# Tuning a minibinder against sigma-24

The target is RNA polymerase subunit sigma-24 from Paenibacillus.

Target sequence: MDNFTDEKKLILEIMNGEIDKFSIIIDQYQNRIFSYFIKMGMNYSDAQELTQETFFKAYTKLDQHNLSKKFSTWLFSIAINLMRDFQRKQKWMLKLPFAVNENVADYRTPESEFIYEDQKKSIMNLLNVLPMKKKQILILRYLGELSYQEIADILQISSMKVRNELFSAKKKLRSTIQEKGDDLNEMLRNFGD

Starting binder: SKEERIRELKKKLRENLKELKEEADKLLKVDDGDNVDEIVAIFLKFAYKVYFTLDEIIEVMRQ

Predicted structure:
């Protein structure tokens, strides 16, 4: 079902009343949409809910899809808008007690768990060197398999900006690995034979 | 058993860390080649695999 023409035919059939065939769309895309939300930092429960909401919106608004464009681009635009709304809602709930903005392990974390929590923090520091926008563009490019122009359309920026952000993101990742490469080697030694 | 599951997850963690280190080393050696995009994709894939394997170990330990 990867052929643009075959997918367009499937979507037309669904629009013309063969609604049970929408399950084929879900089967094809659900793991990619779920993975997008997870890689953007959502927990499993929220990612599952937004994945379901993404497909619900895609189904109910299917007649708004421009058939001259890839369905995947339109589907990811729905997911991105839902993520943006989710992030705005989280921002409004930022009235948290002082010094709780980092996820702290349980207040009774045994020493044996602490080494794994510390290593999670180390790997997250590698991933979080990228600002959210640069991380989003990398995920859309490599997970979503979207072209520079498709990403530009979704994010409402120029394709030159997408190209520059990807270049900058890759360069920043390389410099972080150069600075923190010893952390990866240490992790390997700690969990090696 | 719980201990057996943790042993399996530790083995998976070691394997994922080796892949992550390999891609990190490749990324340091290549400036602008055609493989840079693929290297970055695989690096990110295994960085998340390492993270979630560590998370799963902690979850199993708390059972």
């Amino acid at each position: 079902m990867d052929n643009f023409t075959d997918e367009k035919k499937l979507i037309l059939e669904i629009m013309n009343g063969e609604i049970d065939k929408f399950s084929i769309i879900i089967d094809q895309y659900q793991n990619r949409i779920f993975s997008y939300f997870i890689k953007m930092g959502m927990n499993y429960s929220d990612a599952q809910e937004l994945t379901q909401e993404t497909f619900f919106k895609a189904y109910t608004k299917l007649d708004q899809h421009n058939l001259s464009k890839k369905f995947s681009t339109w589907l990811f635009s729905i997911a991105i808008n839902l993520m943006r709304d989710f992030q705005r809602k989280q921002k409004w709930m930022l009235k948290l007690p002082f010094a709780v903005n980092e996820n702290v392990a349980d207040y009774r974390t045994p020493e044996s768990e602490f080494i794994y929590e510390d290593q999670k923090k180390s790997i997250m520091n590698l991933l979080n060197v990228l600002p959210m926008k640069k991380k989003q563009i990398l995920i859309l490019r490599y997970l979503g398999e979207l072209s520079y122009q498709e990403i530009a359309d979704i994010l409402q920026i120029s394709s030159m900006k997408v190209r520059n952000e990807l270049f900058s993101a890759k360069k920043k990742l390389r410099s972080t690995i150069q600075e923190k490469g010893d952390d990866l080697n240490e992790m390997l030694r700690n969990f090696g034979d | 058993s719980k201990e057996e599951r943790i042993r399996e997850l530790k083995k998976k963690l070691r394997e994922n860390l080796k892949e992550l280190k390999e891609e990190a080393d490749k990324l340091l050696k290549v400036d602008d080649g055609d493989n840079v995009d693929e290297i970055v994709a695989i690096f990110l894939k295994f960085a998340y695999k390492v993270y979630f394997t560590l998370d799963e170990i902690i979850e199993v330990m708390r059972q």

Nothing here is measured in a lab: every structure and outcome is a computed prediction.

## The two binder helices

Q: Judge the binder mutant K10→F/A47→L/V50→M/L54→F: does predicted binding drop from the start?

A: Yes, sharply. In the starting binder, K10 hydrogen-bonds to target Y116, A47 rests against target L127, and L54 sits among target Y116, Q119, K120 and F191. The mutant cannot be placed reliably, so crowding by bulkier side chains is only a guess. The start remains the parent, the design each mutant is built on.

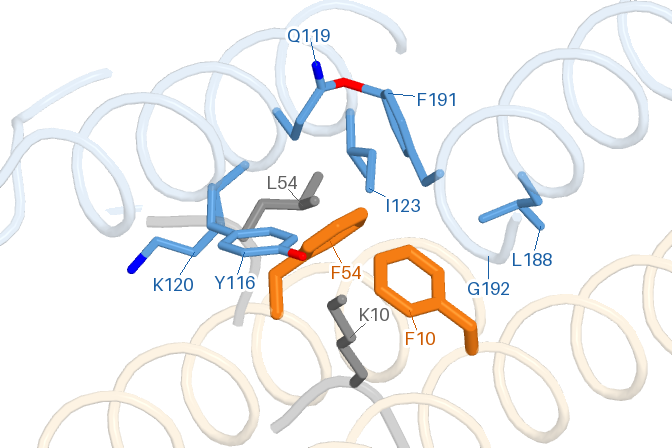
L54→F and K10→F near target Y116, K120 and F191, with old side chains gray, new ones orange and target residues blue. Each close-up shows one of several predicted models, with close polar atoms joined by dashes; the discussion ignores those that don't recur across predictions.

Q: Is V40→I/A47→F/V50→A/E59→K predicted to outperform the parent?

A: Yes, and it becomes the parent. Where binder A47 meets only target L127, F47 also covers I123, M124 and L126. Binder I40 adds target L173, while A50 only grazes the target and K59 makes no lasting contact. A ring filling a hydrophobic patch is a plausible cause, though no mutation is tested alone.

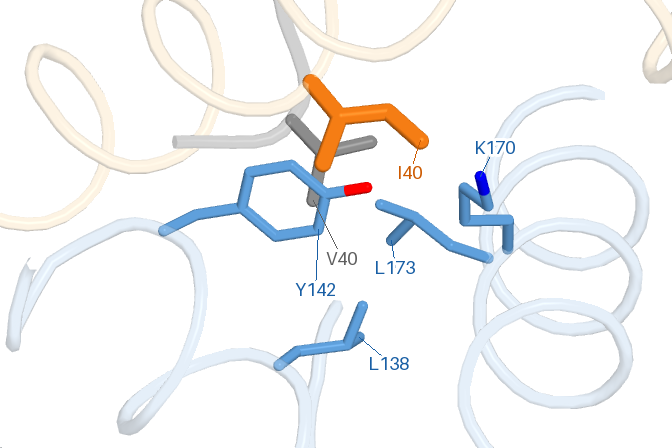
V40→I beside target Y142, K170 and L173.

Q: What is the computed verdict on L17→R/I40→M?

A: Unfavorable: much weaker predicted binding. Binder L17 lies against target M187, L188 and F191. Arginine loses M187, reaching instead to the target backbone and a salt bridge with D193. Binder M40 keeps the same partners as isoleucine, so the likelier problem is a charge in a greasy site.

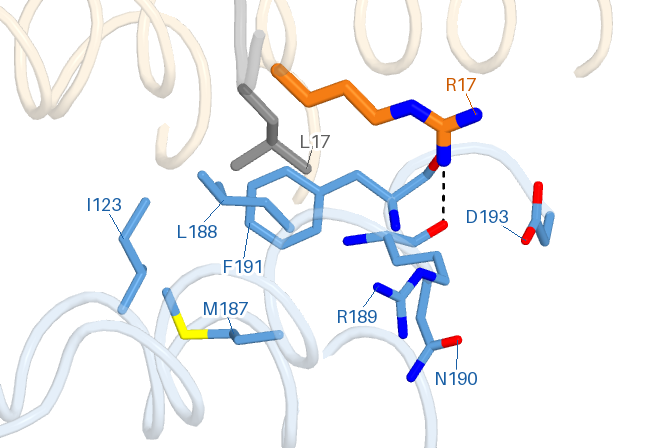
L17→R among target M187, L188, F191 and D193.

## The loop and the end of helix 2

Q: Is D32→E/M61→N a predicted upgrade?

A: No, it is a sideways move, and the parent stays. Binder loop residue 32 loses its salt bridge to target R174. Binder N61 trades methionine's packing against target S112, E113 and Y116 for a hydrogen bond to S112. These peripheral contacts seem negotiable.

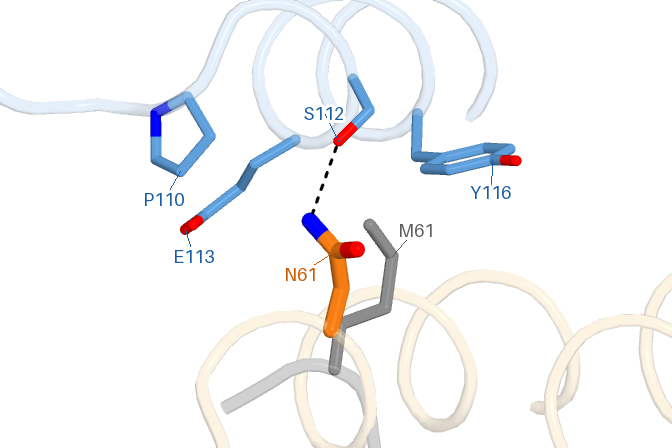
M61→N beside target S112, E113 and Y116.

Q: Is D55→S/I58→V a gain, a loss or neutral for modelled binding?

A: Neutral, and neither mutation is kept. Binder S55 still touches target K120, but gives up the salt bridge to it and a hydrogen bond to target Y44. Binder V58 retains target E113, Y116 and E117. Perhaps water readily replaces the lost polar bonds.

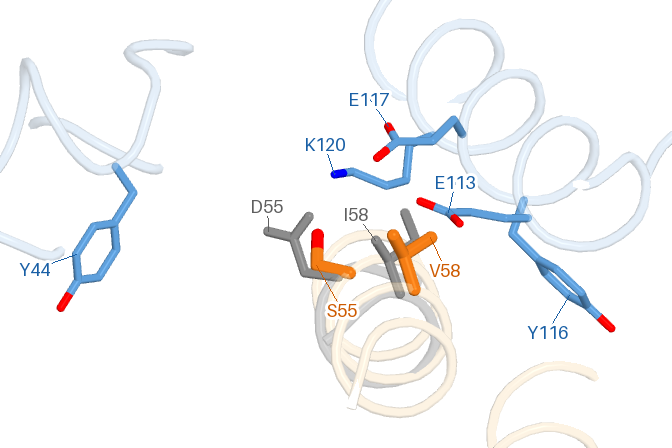
D55→S and I58→V near target Y44, Y116, E117 and K120.

## The middle of helix 2

Q: Judge F47→L/A50→W: does predicted binding drop?

A: Yes, steeply. Binder L47 keeps target I123 and L127 but lets go of M124 and L126. Binder W50 reaches target M187 and F191, yet binder K10, L20 and L44 each lose packing. The tryptophan may wedge the partners apart while leucine underfills its patch.

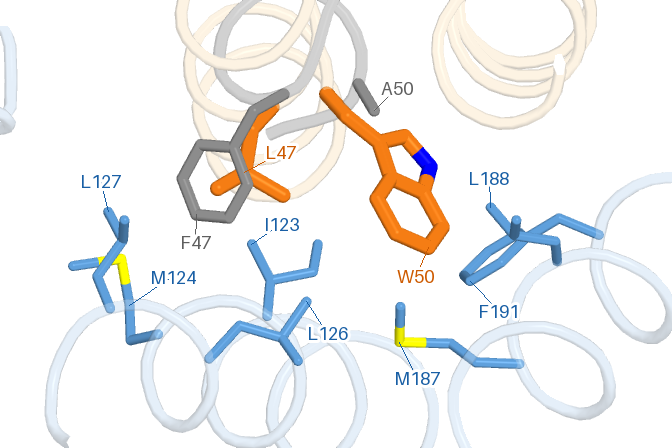
F47→L and A50→W with target I123, L127, M187 and F191.

Q: Is L28→F/V30→I/F47→Y/Y51→F expected to outperform the parent?

A: No, it underperforms. Binder I30 and F51 keep the old contacts, but F28 loses target I177. Binder Y47 hydrogen-bonds to the backbone of target I123 and M124 while losing its packing against M124. Burying a hydroxyl may cost more than those bonds repay, though position 28 could share the blame.

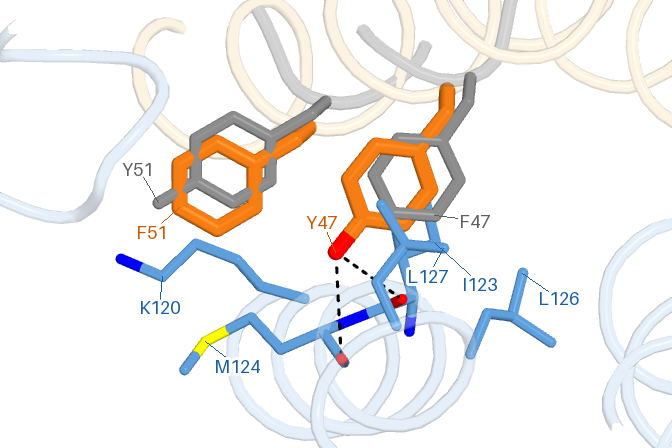
F47→Y and Y51→F beside target K120, I123, M124 and L127.

Q: What is the binding verdict on Y48→F/Y51→N?

A: Unfavorable: weaker predicted binding. Without its hydroxyl, binder residue 48 cannot hydrogen-bond to the backbone of target K39, and it shifts from target L127 to I139. Binder N51 holds only target M124, losing K120 and I123. A short amide probably cannot replace a broad ring, but either mutation could matter.

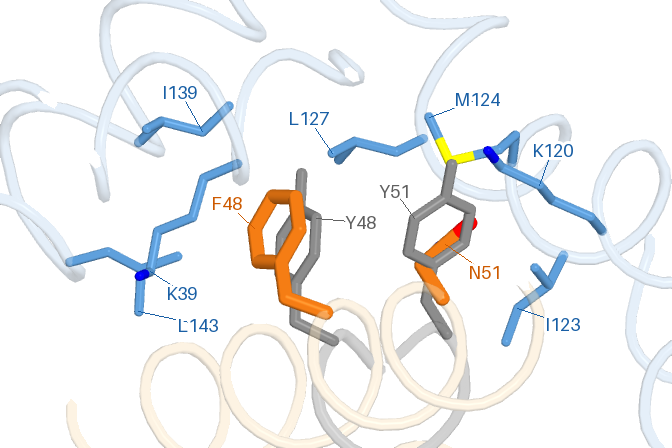
Y48→F and Y51→N near target K39, K120, M124 and I139.

Q: Is A41→S/F47→S a computed upgrade?

A: No, it is a downgrade. Binder S41 still meets target Y142, whereas S47 merely brushes target K39 and I123. The hydrophobic patch under the parent's ring is largely vacated, which likely explains the loss.

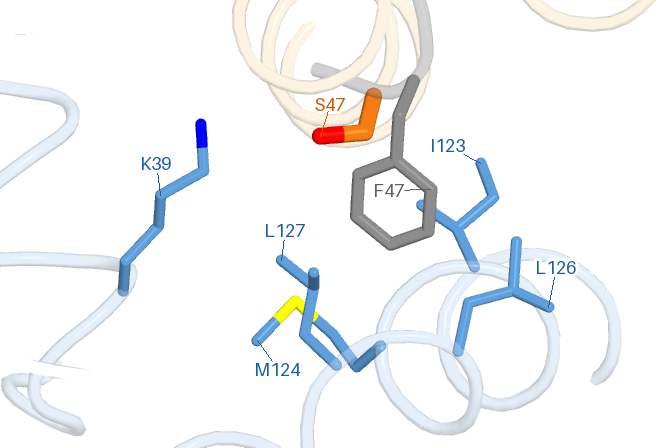
F47→S with target I123, M124, L126 and L127.

## Around the central hydrophobic patch

Q: Label L28→Q/D37→F/F47→L/L54→F: predicted gain, loss or neutral?

A: A large loss. The parent's D37 hydrogen-bonds to target Y142 and pairs with target K170, and phenylalanine can do neither. The mutant also drops the F47 ring, enlarges residue 54 and makes residue 28, a partner of target I177, polar. With no trustworthy complex to inspect, the cause stays open.

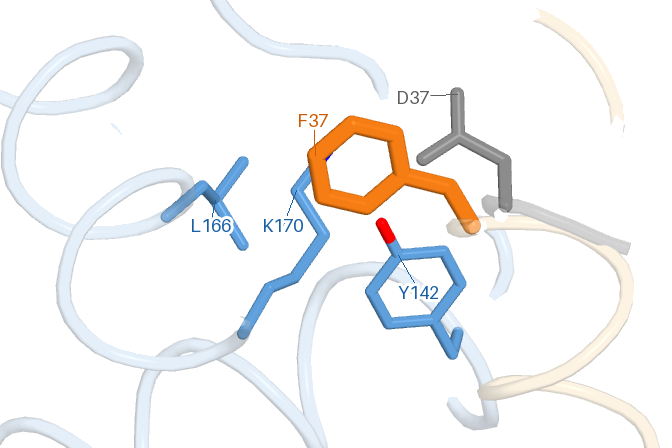
D37→F, laid onto the parent's pose, near target Y142 and K170.

Q: Judge K10→I/K21→L: does modelled binding drop?

A: Yes, by a lot. Binder I10 loses the hydrogen bond to target Y116 and hardly reaches it. Binder K21 lies along target L184 and L188, but leucine meets N185 instead. Lysine's long carbon stem can pack too, and shorter, branched side chains may lack the reach.

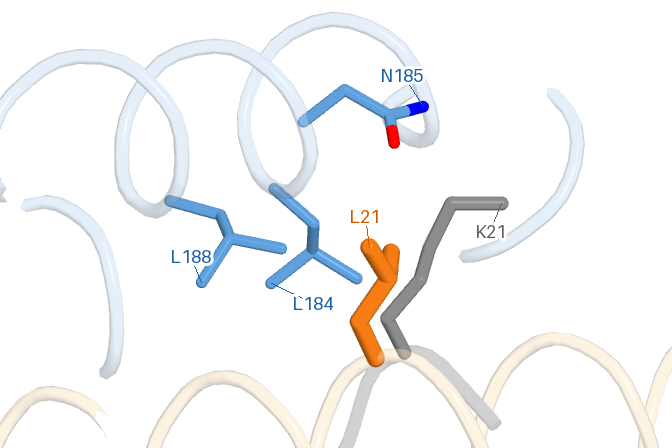
K21→L beside target L184, N185 and L188.

Q: Is D37→V/F43→M/K45→A/L54→P predicted to outperform the parent?

A: No, it falls far short. No dependable pose emerges, so any explanation is tentative. Proline probably disrupts binder helix 2, V37 cannot form a salt bridge with target K170, and M43 replaces a ring seated against target L173 and I177. Binder K45 has little contact to lose.

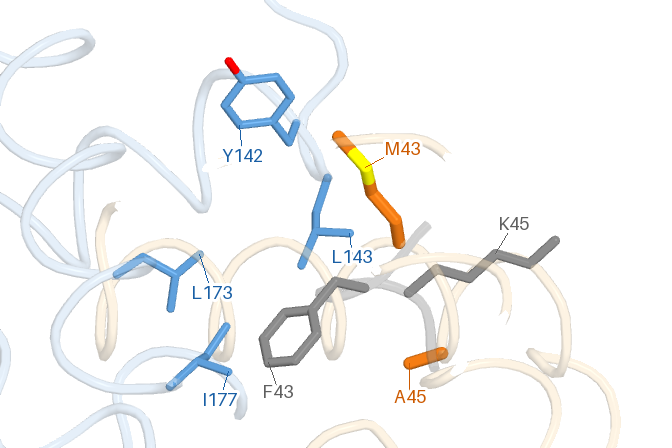
F43→M and K45→A, laid onto the parent's pose, near target L143, L173 and I177.

Q: What is the verdict on F52→M/L54→A?

A: Favorable: stronger predicted binding, making this the parent. Binder F52 meets only target I38, while flexible methionine also reaches F34 and Y44. Binder A54 keeps target K120 but releases Y116 and Q119. Elsewhere, binder L17, A24 and F43 gain target I123, I177 and L126 respectively, as binder A41 and L44 shed contacts. Less bulk may let the helices resettle, but the credit cannot be divided.

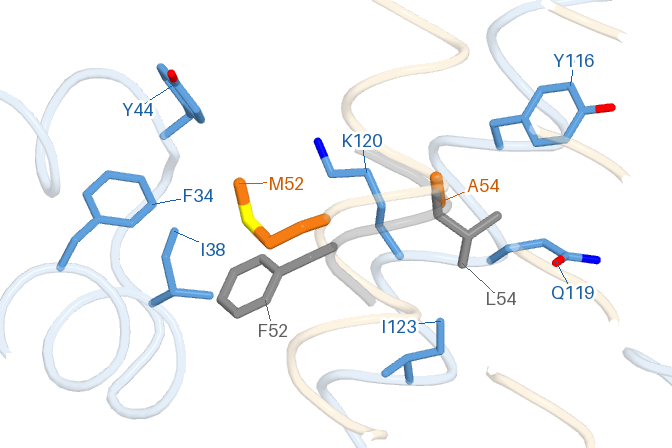
F52→M and L54→A with target F34, I38, Y44 and K120.

Q: Is L17→M/L27→Q an expected upgrade over this parent?

A: No, it is a severe downgrade. The parent's L17 nestles among target I123, M187, L188 and F191, and its L27 leans on target L173 and R174. Both sites may prefer leucine's branched, nonpolar shape, but the mutant's placement is too uncertain to confirm that.

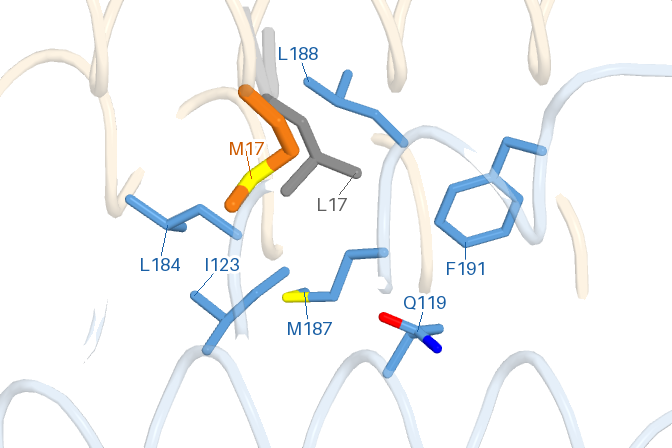
L17→M near target I123, M187, L188 and F191.

Q: Label K10→A/L44→W for computed binding: gain, loss or neutral?

A: A heavy loss. Binder W44 keeps target K39 and L127 and adds L138, I139 and Y142. However, binder F43 loses target L126, binder Y48 and M52 lose target I38, and binder A10 scarcely reaches target Y116. The large ring may displace its neighbors, and removing the lysine may hurt as well.

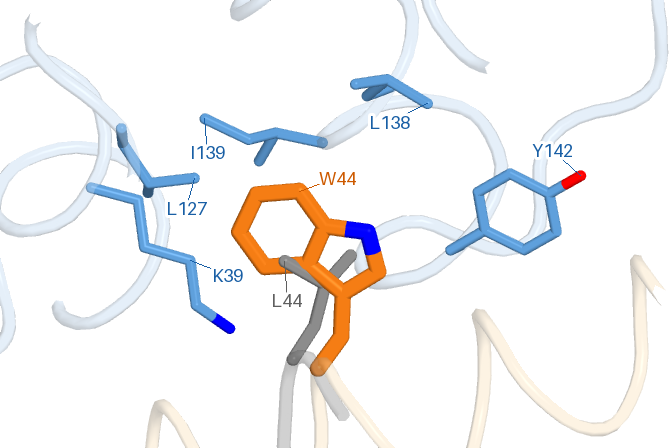
L44→W among target K39, L127, L138, I139 and Y142.

## The whole interface

The best design carries V40→I/A47→F/V50→A/F52→M/L54→A/E59→K. It is predicted to bind far better than the start, with a confidently modelled interface.

Final binder: SKEERIRELKKKLRENLKELKEEADKLLKVDDGDNVDEIIAIFLKFFYKAYMTADEIIKVMRQ

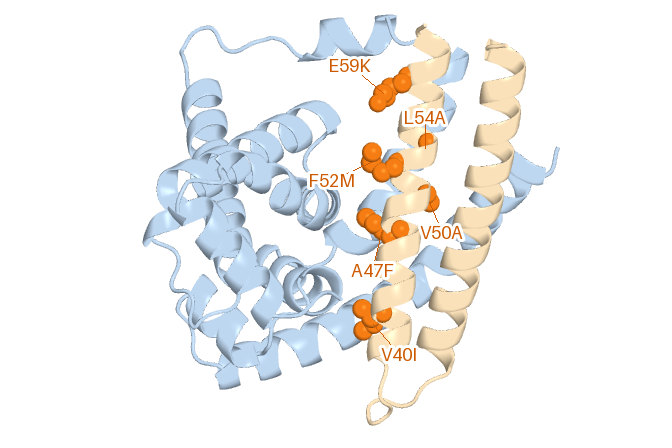
The final complex, with the target pale blue, the binder pale orange and side chains that differ from the start as orange spheres.

The predictions favor a hydrophobic face with carefully sized side chains. At its center, binder F47 covers target I123, M124 and L127; every mutant with leucine, tyrosine or serine there fares worse, though always alongside other mutations. Around it, the favored binder has aromatics at 43, 48 and 51, medium nonpolar side chains at 40, 44 and 52, and small alanines at 50 and 54.

On binder helix 1, the predictions favor leucines at 17, 27 and 28, with long lysines at 10, against target Y116, and at 21, against target L184 and L188. Binder D37 supplies an acid for target Y142 and K170. Binder positions 32, 55, 58 and 61 appear more forgiving.

The changes to avoid, judging from the mutants predicted to lose, are tryptophan at 44 or 50, phenylalanine or proline at 54, shorter side chains at 10 and 21, and charged or polar groups within the hydrophobic face, even when they make new hydrogen bonds.